Mutating a nanobody against YyaQ

The target is the bacterial protein YyaQ, and the sequence used here may cover just one domain of it. The site is made of helices and loops, with hydrophobic side chains set among glutamines and acidic residues.

Target sequence: MNQREFLLTHAANQYGISPEYLWEKLPSYAVLRHNNVRAKWFALIANVPKIKLGLKGEGNVEIANFKCIPELVGVLRQDKNILPAYHMNKEHWITVVLDNGIPDDELCQFQLMEESYRLTER

Starting nanobody: QVQLQESGGGLVQAGGSLRLSCAASGHNISYYTIGWFRQAPGKEREFVGAINWYFGSTSYADSVKDRFTISRDNAKNTVYLEMNNLKPEDTAVYYCAAGIGLLSGVRFAERVDYWGQGTQVTVSS

Computed backbone of the complex, before any changes:
């Protein structure tokens, strides 16, 4: 199971949330958002060219964007696999590279998606 | 700068319990993962377990998972290692360690920024 599938399965099991694909032009862009009235996003999973992220090498890489409190954004970005948010407000979001540099169990243990879910629930 | 001071080591009989303390001081300690490593004579230092200060999440080496518990006291800036059902093979110098960010297991061992001086735990049979 790749890390995209891991995160999507986790969201379905823990929150009852399925991905939405909002752009025909960007078919890899999977939005996870609350099924409440405000319907805020808590994650974006996407396949993105490495050059758009400032990464070396050809081709694309899978990423996940999560909301994070501003005080932790700088701390989290000291991990080489955590980048300034792509397409999101860089003060409140982070981009996680899904290339197994951060193992699946650490993604869950560090509660990045759960924290984003809590921060966006209101 | 982070400084780490271990305490609580000593001699204990097999099957017994012991609690180690790691008092942490320094700037922005809440941004760190704090953990424990141990080193028996002639062996490499090995990961025991860790706690991420902000999230409170813990991780443990398989060899200790059901016997050891890590907790923190925010008011005292102290991390505890509660060791239960101790075995002679747990005999080692135990080191407190700190690394910035989200770290566990092998990744934590590679990214430790600060080490304590160590405290001896001896488990007699």
């Amino acid at each position: 199971m790749n890390q995209r599938e891991f995160l999507l399965t986790h969201a379905a099991n823990q929150y009852g949330i399925s991905p939405e694909y909002l752009w025909e032009k960007l078919p890899s862009y999977a939005v996870l958002r609350h099924n409440n009235v405000r319907a805020k996003w808590f994650a974006l999973i996407a396949n993105v060219p490495k050059i758009k992220l400032g990464l070396k090498g050809e081709g694309n890489v899978e990423i996940a964007n999560f909301k994070c409190i501003p005080e932790l954004v700088g701390v989290l970005r000291q991990d080489k696999n955590i980048l300034p948010a792509y397409h999101m407000n860089k003060e409140h979001w982070i981009t996680v590279v899904l290339d197994n540099g951060i193992p699946d169990d650490e993604l869950c243990q560090f509660q990045l998606m759960e924290e984003s879910y809590r921060l966006t629930e209101r | 700068q982070v400084q780490l001071q271990e305490s609580g080591g000593g001699l204990v009989q097999a099957g017994g319990s012991l609690r180690l303390s790691c008092a942490a001081s320094g700037h922005n300690i809440s941004y760190y993962t704090i953990g424990w490593f141990r080193q028996a004579p002639g062996k490499e230092r090995e990961f025991v377990g860790a706690i991420n200060w902000y999230f409170g999440s813990t991780s443990y080496a398989d060899s200790v998972k059901d016997r050891f518990t890590i907790s923190r006291d925010n008011a005292k800036n102290t991390v505890y290692l509660e060791m239960n059902n101790l075995k002679p093979e747990d005999t080692a110098v135990y080191y407190c360690a700190a690394g910035i960010g989200l770290l566990s297991g092998v990744r934590f061992a590679e990214r430790v920024d600060y080490w304590g001086q160590g405290t001896q735990v001896t488990v007699s049979s």

Every structure and every effect on binding described here is computed, not measured. Residues are numbered sequentially along each chain, without an antibody numbering scheme.

In the starting model, the binder's Tyr31 in CDR1 and Tyr54 and Phe55 in CDR2 gather around target Leu72. In CDR3, Leu102 rests on target Leu76, Phe110 and Leu112. Each mutant is made from the best design so far, called the parent, and its mutations are carried forward only if it improves on that parent.

Y54I with R107L is predicted to reduce affinity compared with the parent. Binder Tyr54 originally lies against target Ile69 and Leu72, while binder Arg107 forms salt bridges with target Asp79 and Glu106. The mutant cannot be placed reliably, so its contacts are unknown. Losing either the ring or the charge could be responsible.

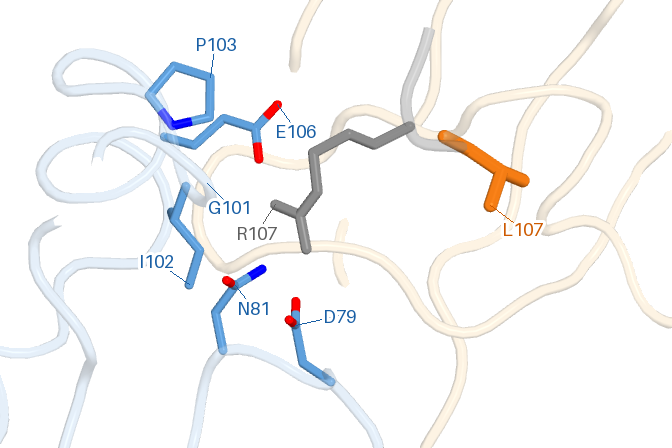
R107L is laid onto the parent's pose, with the old side chain gray, the new one orange and target residues, including Asp79 and Glu106, blue. In every panel, a dashed line is a polar contact in that particular model; the text goes by what most predictions agree on, which may be fewer bonds.

After I100G and G105S, the modelled interface is plausibly more stable. Binder Ile100 leans on target Gln78, whereas glycine only grazes Val75 and Gln78, and position 105 has no lasting contact either way. The pose shifts: binder Tyr31 gains target Ile69 and Glu71, and binder Tyr32 gains Val75, although CDR3 gives up contacts with target Phe110 and Glu106. Removing a side chain may let the nanobody settle differently, but the two mutations are not separated. Both are carried forward.

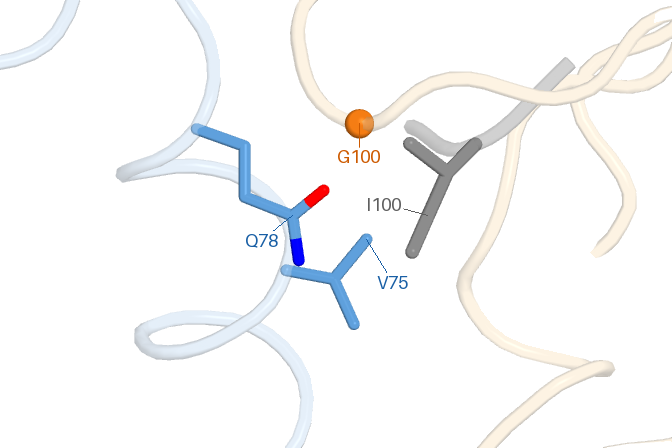
I100G is shown beside target Val75 and Gln78.

The F108N mutant is predicted to perform on par with the parent. Neither side chain at this CDR3 position holds on to the target. Binder Ser104 gains a hydrogen bond to target Glu106, while contacts with target Val75, Asp79 and Ile82 are lost, perhaps an even trade.

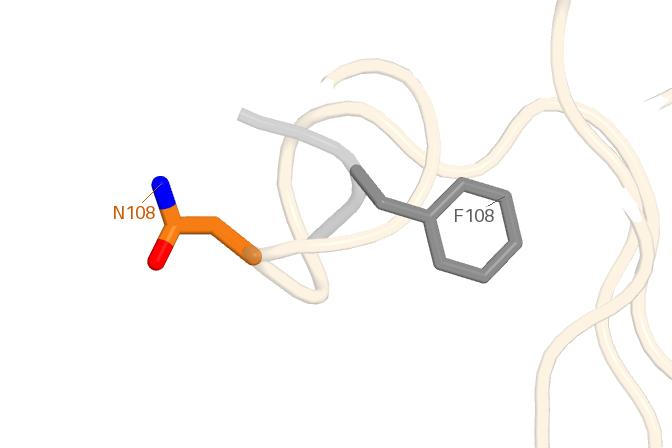
F108N is shown with the parent laid onto the new pose and no target residue close enough to draw.

Computed binding strength for V106L with F108N seems higher than for the parent. Neither CDR3 position makes steady contact, and the changes elsewhere match those of F108N alone. That comparison points to V106L, at least alongside Asn108, though the contacts do not explain the gain. This mutant becomes the parent.

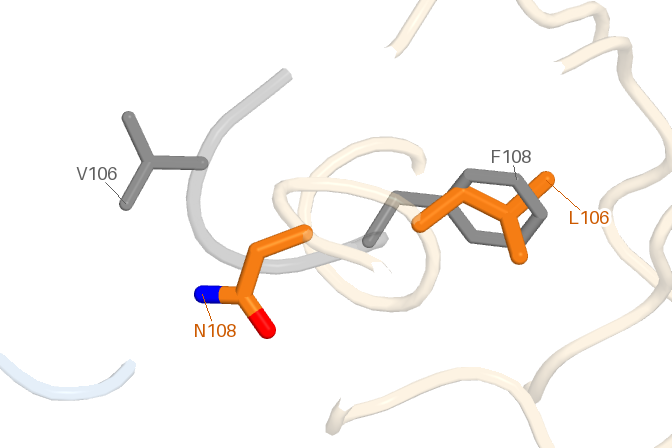
V106L and F108N are shown with the parent laid onto the new pose and no target residue nearby.

G101N with S105Y, both in CDR3, is predicted to preserve affinity. The old residues only brush the target. Now Asn101 lies against target Leu72 and Leu76, and Tyr105 covers target Gln78 and Asp79, hydrogen bonding to the Gln78 backbone. However, binder Tyr32 lets go of Gln78 and binder Leu102 trades target Leu112 for Glu106, which may offset the gains.

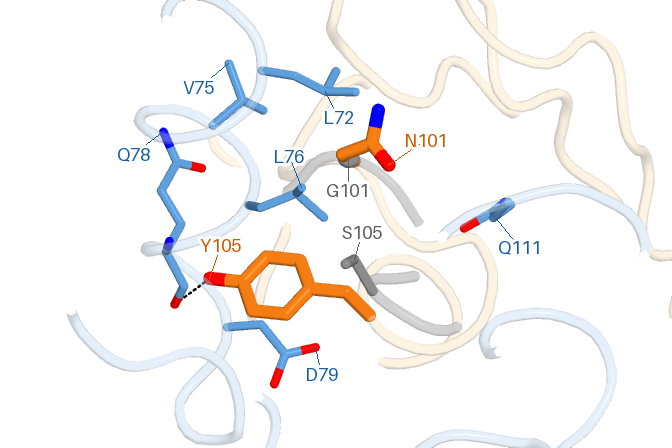
G101N and S105Y are shown among target Leu72, Leu76, Gln78 and Asp79.

The modelled interface after I34M is plausibly as stable as before. This CDR1 residue has no sustained contact as isoleucine or methionine, so the hydrophobic swap probably leaves the binding surface much as it is.

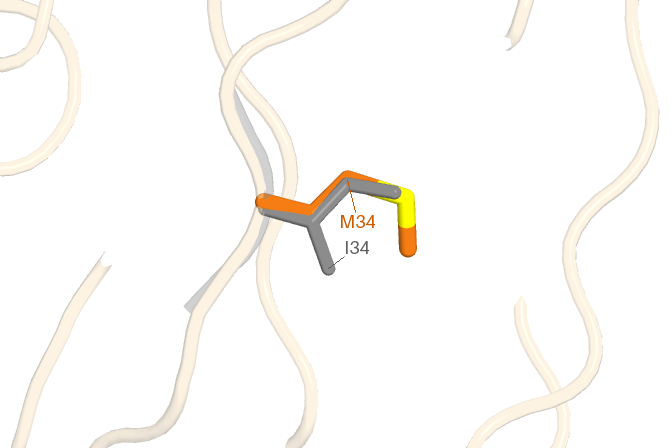
I34M is shown with no target residue within drawing range.

The Y54L mutant is predicted to perform far worse than the parent. In CDR2, Tyr54 lies against target Ile69, Leu72 and Glu115 and hydrogen bonds to Glu115. Leucine scarcely reaches Glu115, and neighbouring binder Phe55 loses target Leu72. A new backbone hydrogen bond from binder Gly101 to target Gln111 does not make up for this. Tyrosine probably suits the spot because it offers a broad ring to the hydrophobic residues and a hydroxyl to the acid.

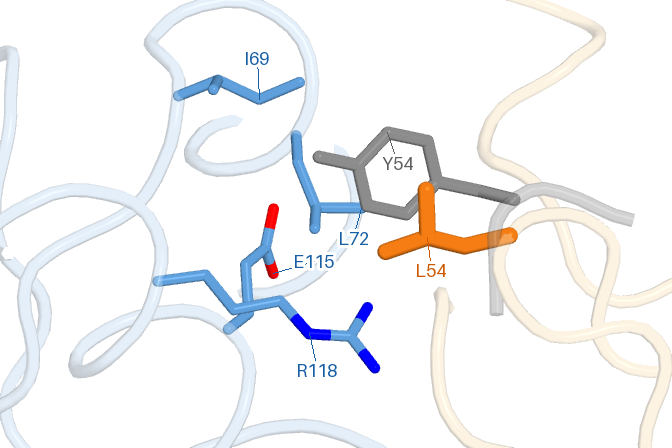
Y54L is shown with target Ile69, Leu72, Glu115 and Arg118.

Predicted binding strength for W53L seems higher than for the parent. Neither tryptophan nor leucine steadily touches the target, so the contacts give no reason. An effect on the shape of CDR2, next to binder Tyr54, is one possibility. The mutation is kept.

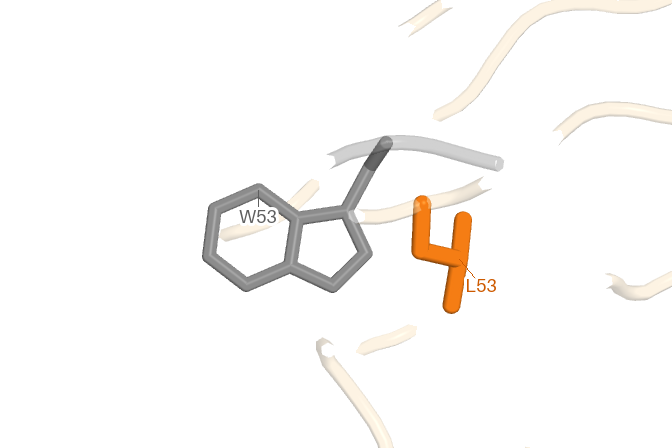
W53L is shown with no target residue close by.

L103I, in CDR3, is predicted to enhance affinity. Leu103 makes a backbone hydrogen bond to target Glu106, which isoleucine merely skims, and binder Tyr32 also loses its bond to target Gln78. In return, the backbones of binder Gly100, Gly101 and Leu102 gain hydrogen bonds to target Gln78, Val75 and Asp79, respectively. Isoleucine branches close to the backbone and may favor a loop shape that presents these groups. It joins the parent.

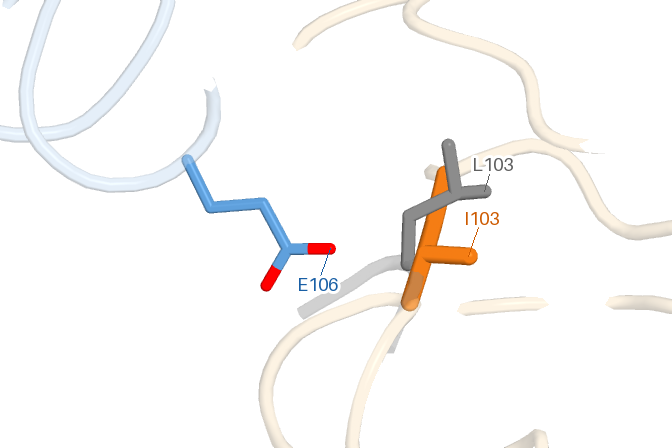
L103I is shown beside target Glu106.

After S57D and G100T, the modelled interface is plausibly far less stable. In CDR2, Asp57 keeps serine's hydrogen bond to target Gln111 but brings a negative charge near target Glu106. Thr100 presses on target Val75 and Gln78, and the backbone bonds from binder residues 100 to 102 disappear. Repulsion and crowding could both contribute.

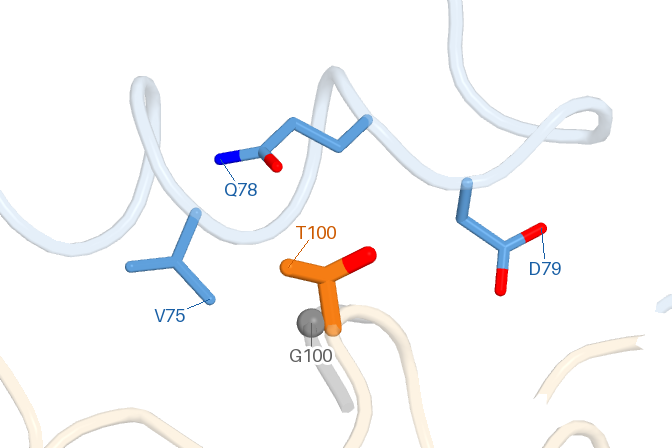
G100T is shown with target Val75, Gln78 and Asp79.

The G100Q mutant is expected to perform worse than the parent. Glutamine lies against target Val75 and Gln78, replacing glycine's backbone bond to Gln78. Binder Leu102 loses its bond to target Asp79, and CDR1 loses contacts with target Glu71 and Val75. This single mutation suggests that a side chain here obstructs the loop's close approach.

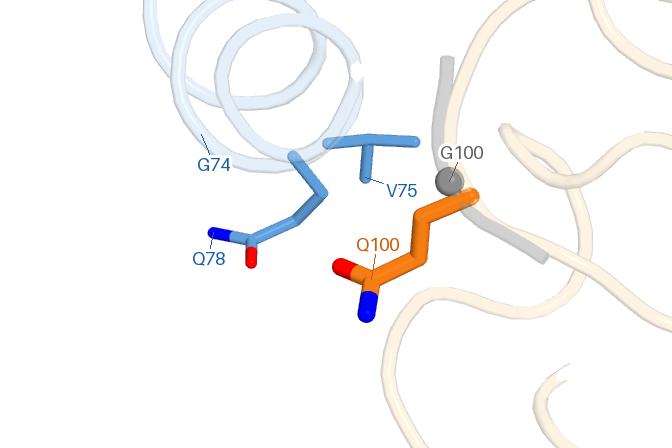
G100Q is shown with target Gly74, Val75 and Gln78.

Computed binding strength for G101N alone seems level with the parent. Glycine's backbone bond to target Val75 gives way to one with Asp79, and asparagine meets target Leu72 and Leu76. Among other exchanges, binder Tyr32 regains its bond to target Gln78 while binder Leu102 again loses target Leu112. The contacts appear rearranged without net benefit.

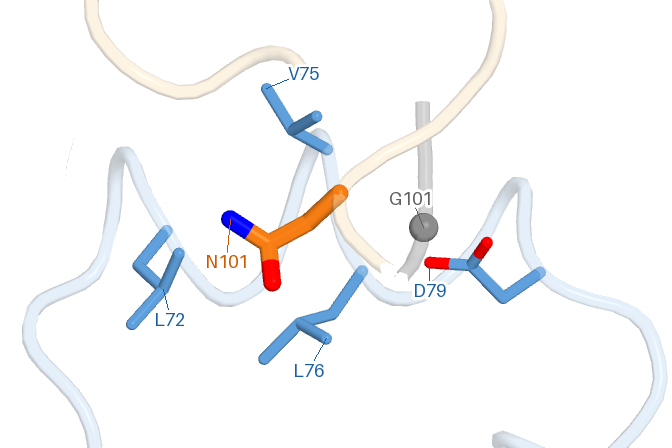
G101N is shown among target Leu72, Val75, Leu76 and Asp79.

N28D with S104E is predicted to reduce affinity. In CDR1, Asn28 rests on target Glu71, which aspartate hardly reaches. In CDR3, Glu104 keeps serine's contact with target Pro103 and its backbone bond to target Glu106, but loses the side-chain bond. Both mutations put acids near target acids, so repulsion is a reasonable inference, though neither can be blamed alone.

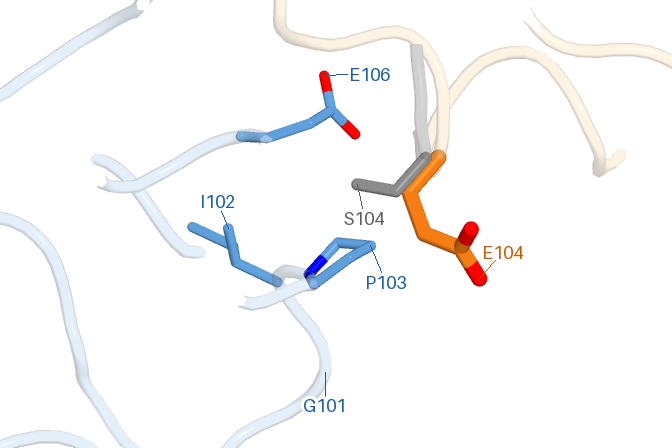
S104E is shown with target Gly101, Ile102, Pro103 and Glu106.

The modelled interface after Y31M and L102N is plausibly far less stable. Met31 retains tyrosine's contacts with target Ile69, Glu71, Leu72 and Val75. Binder Leu102 nestles among target Leu76, Ile82, Ile102, Glu106 and Leu112, with a backbone bond to Asp79, whereas asparagine keeps only Glu106, to which it hydrogen bonds. Leaving that hydrophobic pocket unfilled is the likelier cause, although L102N is not tested alone.

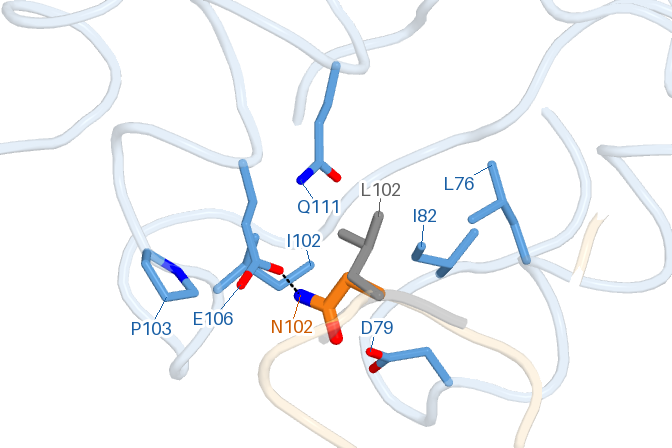
L102N is shown among target Leu76, Asp79, Ile82, Ile102 and Glu106.

The S104A mutant is predicted to perform on par with the parent. Alanine keeps the contact with target Pro103 and the backbone bond to target Glu106. The serine hydroxyl's bond to Glu106 goes, as do bonds from binder Gly100 and Arg111 to target Gln78, so these appear dispensable here.

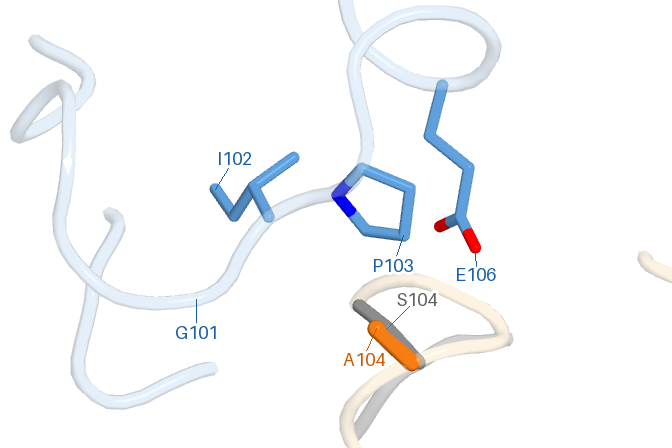
S104A is shown with target Gly101, Ile102, Pro103 and Glu106.

Predicted binding strength for G100T with S104A seems far lower than for the parent. Thr100 again presses on target Val75 and Gln78, the backbone bonds from binder residues 100 to 102 vanish, and Ala104 no longer holds target Pro103 or Glu106. Since S104A alone is tolerated, threonine is the probable cause, perhaps by pushing CDR3 off the surface.

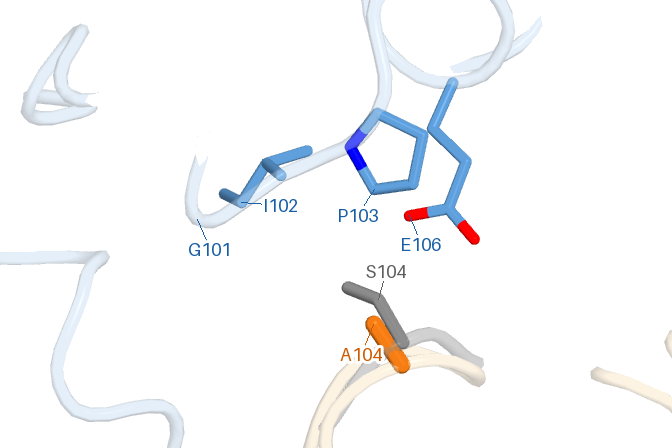
S104A, here paired with G100T, is shown with target Gly101, Ile102, Pro103 and Glu106.

The best design carries W53L, I100G, L103I, G105S, V106L and F108N. It is predicted to bind far better than the starting nanobody, and its interface is modelled with confidence.

Final nanobody: QVQLQESGGGLVQAGGSLRLSCAASGHNISYYTIGWFRQAPGKEREFVGAINLYFGSTSYADSVKDRFTISRDNAKNTVYLEMNNLKPEDTAVYYCAAGGGLISSLRNAERVDYWGQGTQVTVSS

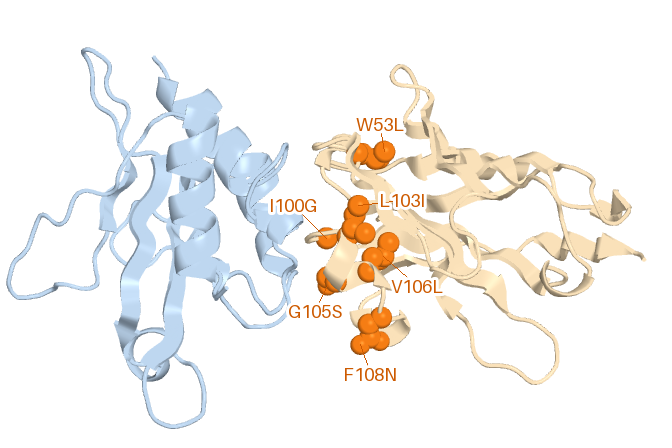
The final complex is shown with the target pale blue, the binder pale orange and the side chains that differ from the start as orange spheres.

Against YyaQ, the predictions favor a binder with tyrosine at 54, spanning target Ile69, Leu72 and Glu115, and a hydrophobic side chain such as leucine at 102, among target Leu76, Ile82, Ile102 and Leu112. Binder Tyr31, Tyr32 and Phe55 add packing around these. The predictions also favor glycine at binder position 100 and isoleucine at 103, which seem to let the CDR3 backbone hydrogen bond to the target. Leucines at binder positions 53 and 106 appear to help without steady contact, while 101 tolerates asparagine and 104 alanine. The changes to avoid are an aliphatic replacement for Tyr54 and a side chain at 100 and, on the less direct evidence of paired mutations, a polar residue at 102 and new negative charges near target Glu71 or Glu106.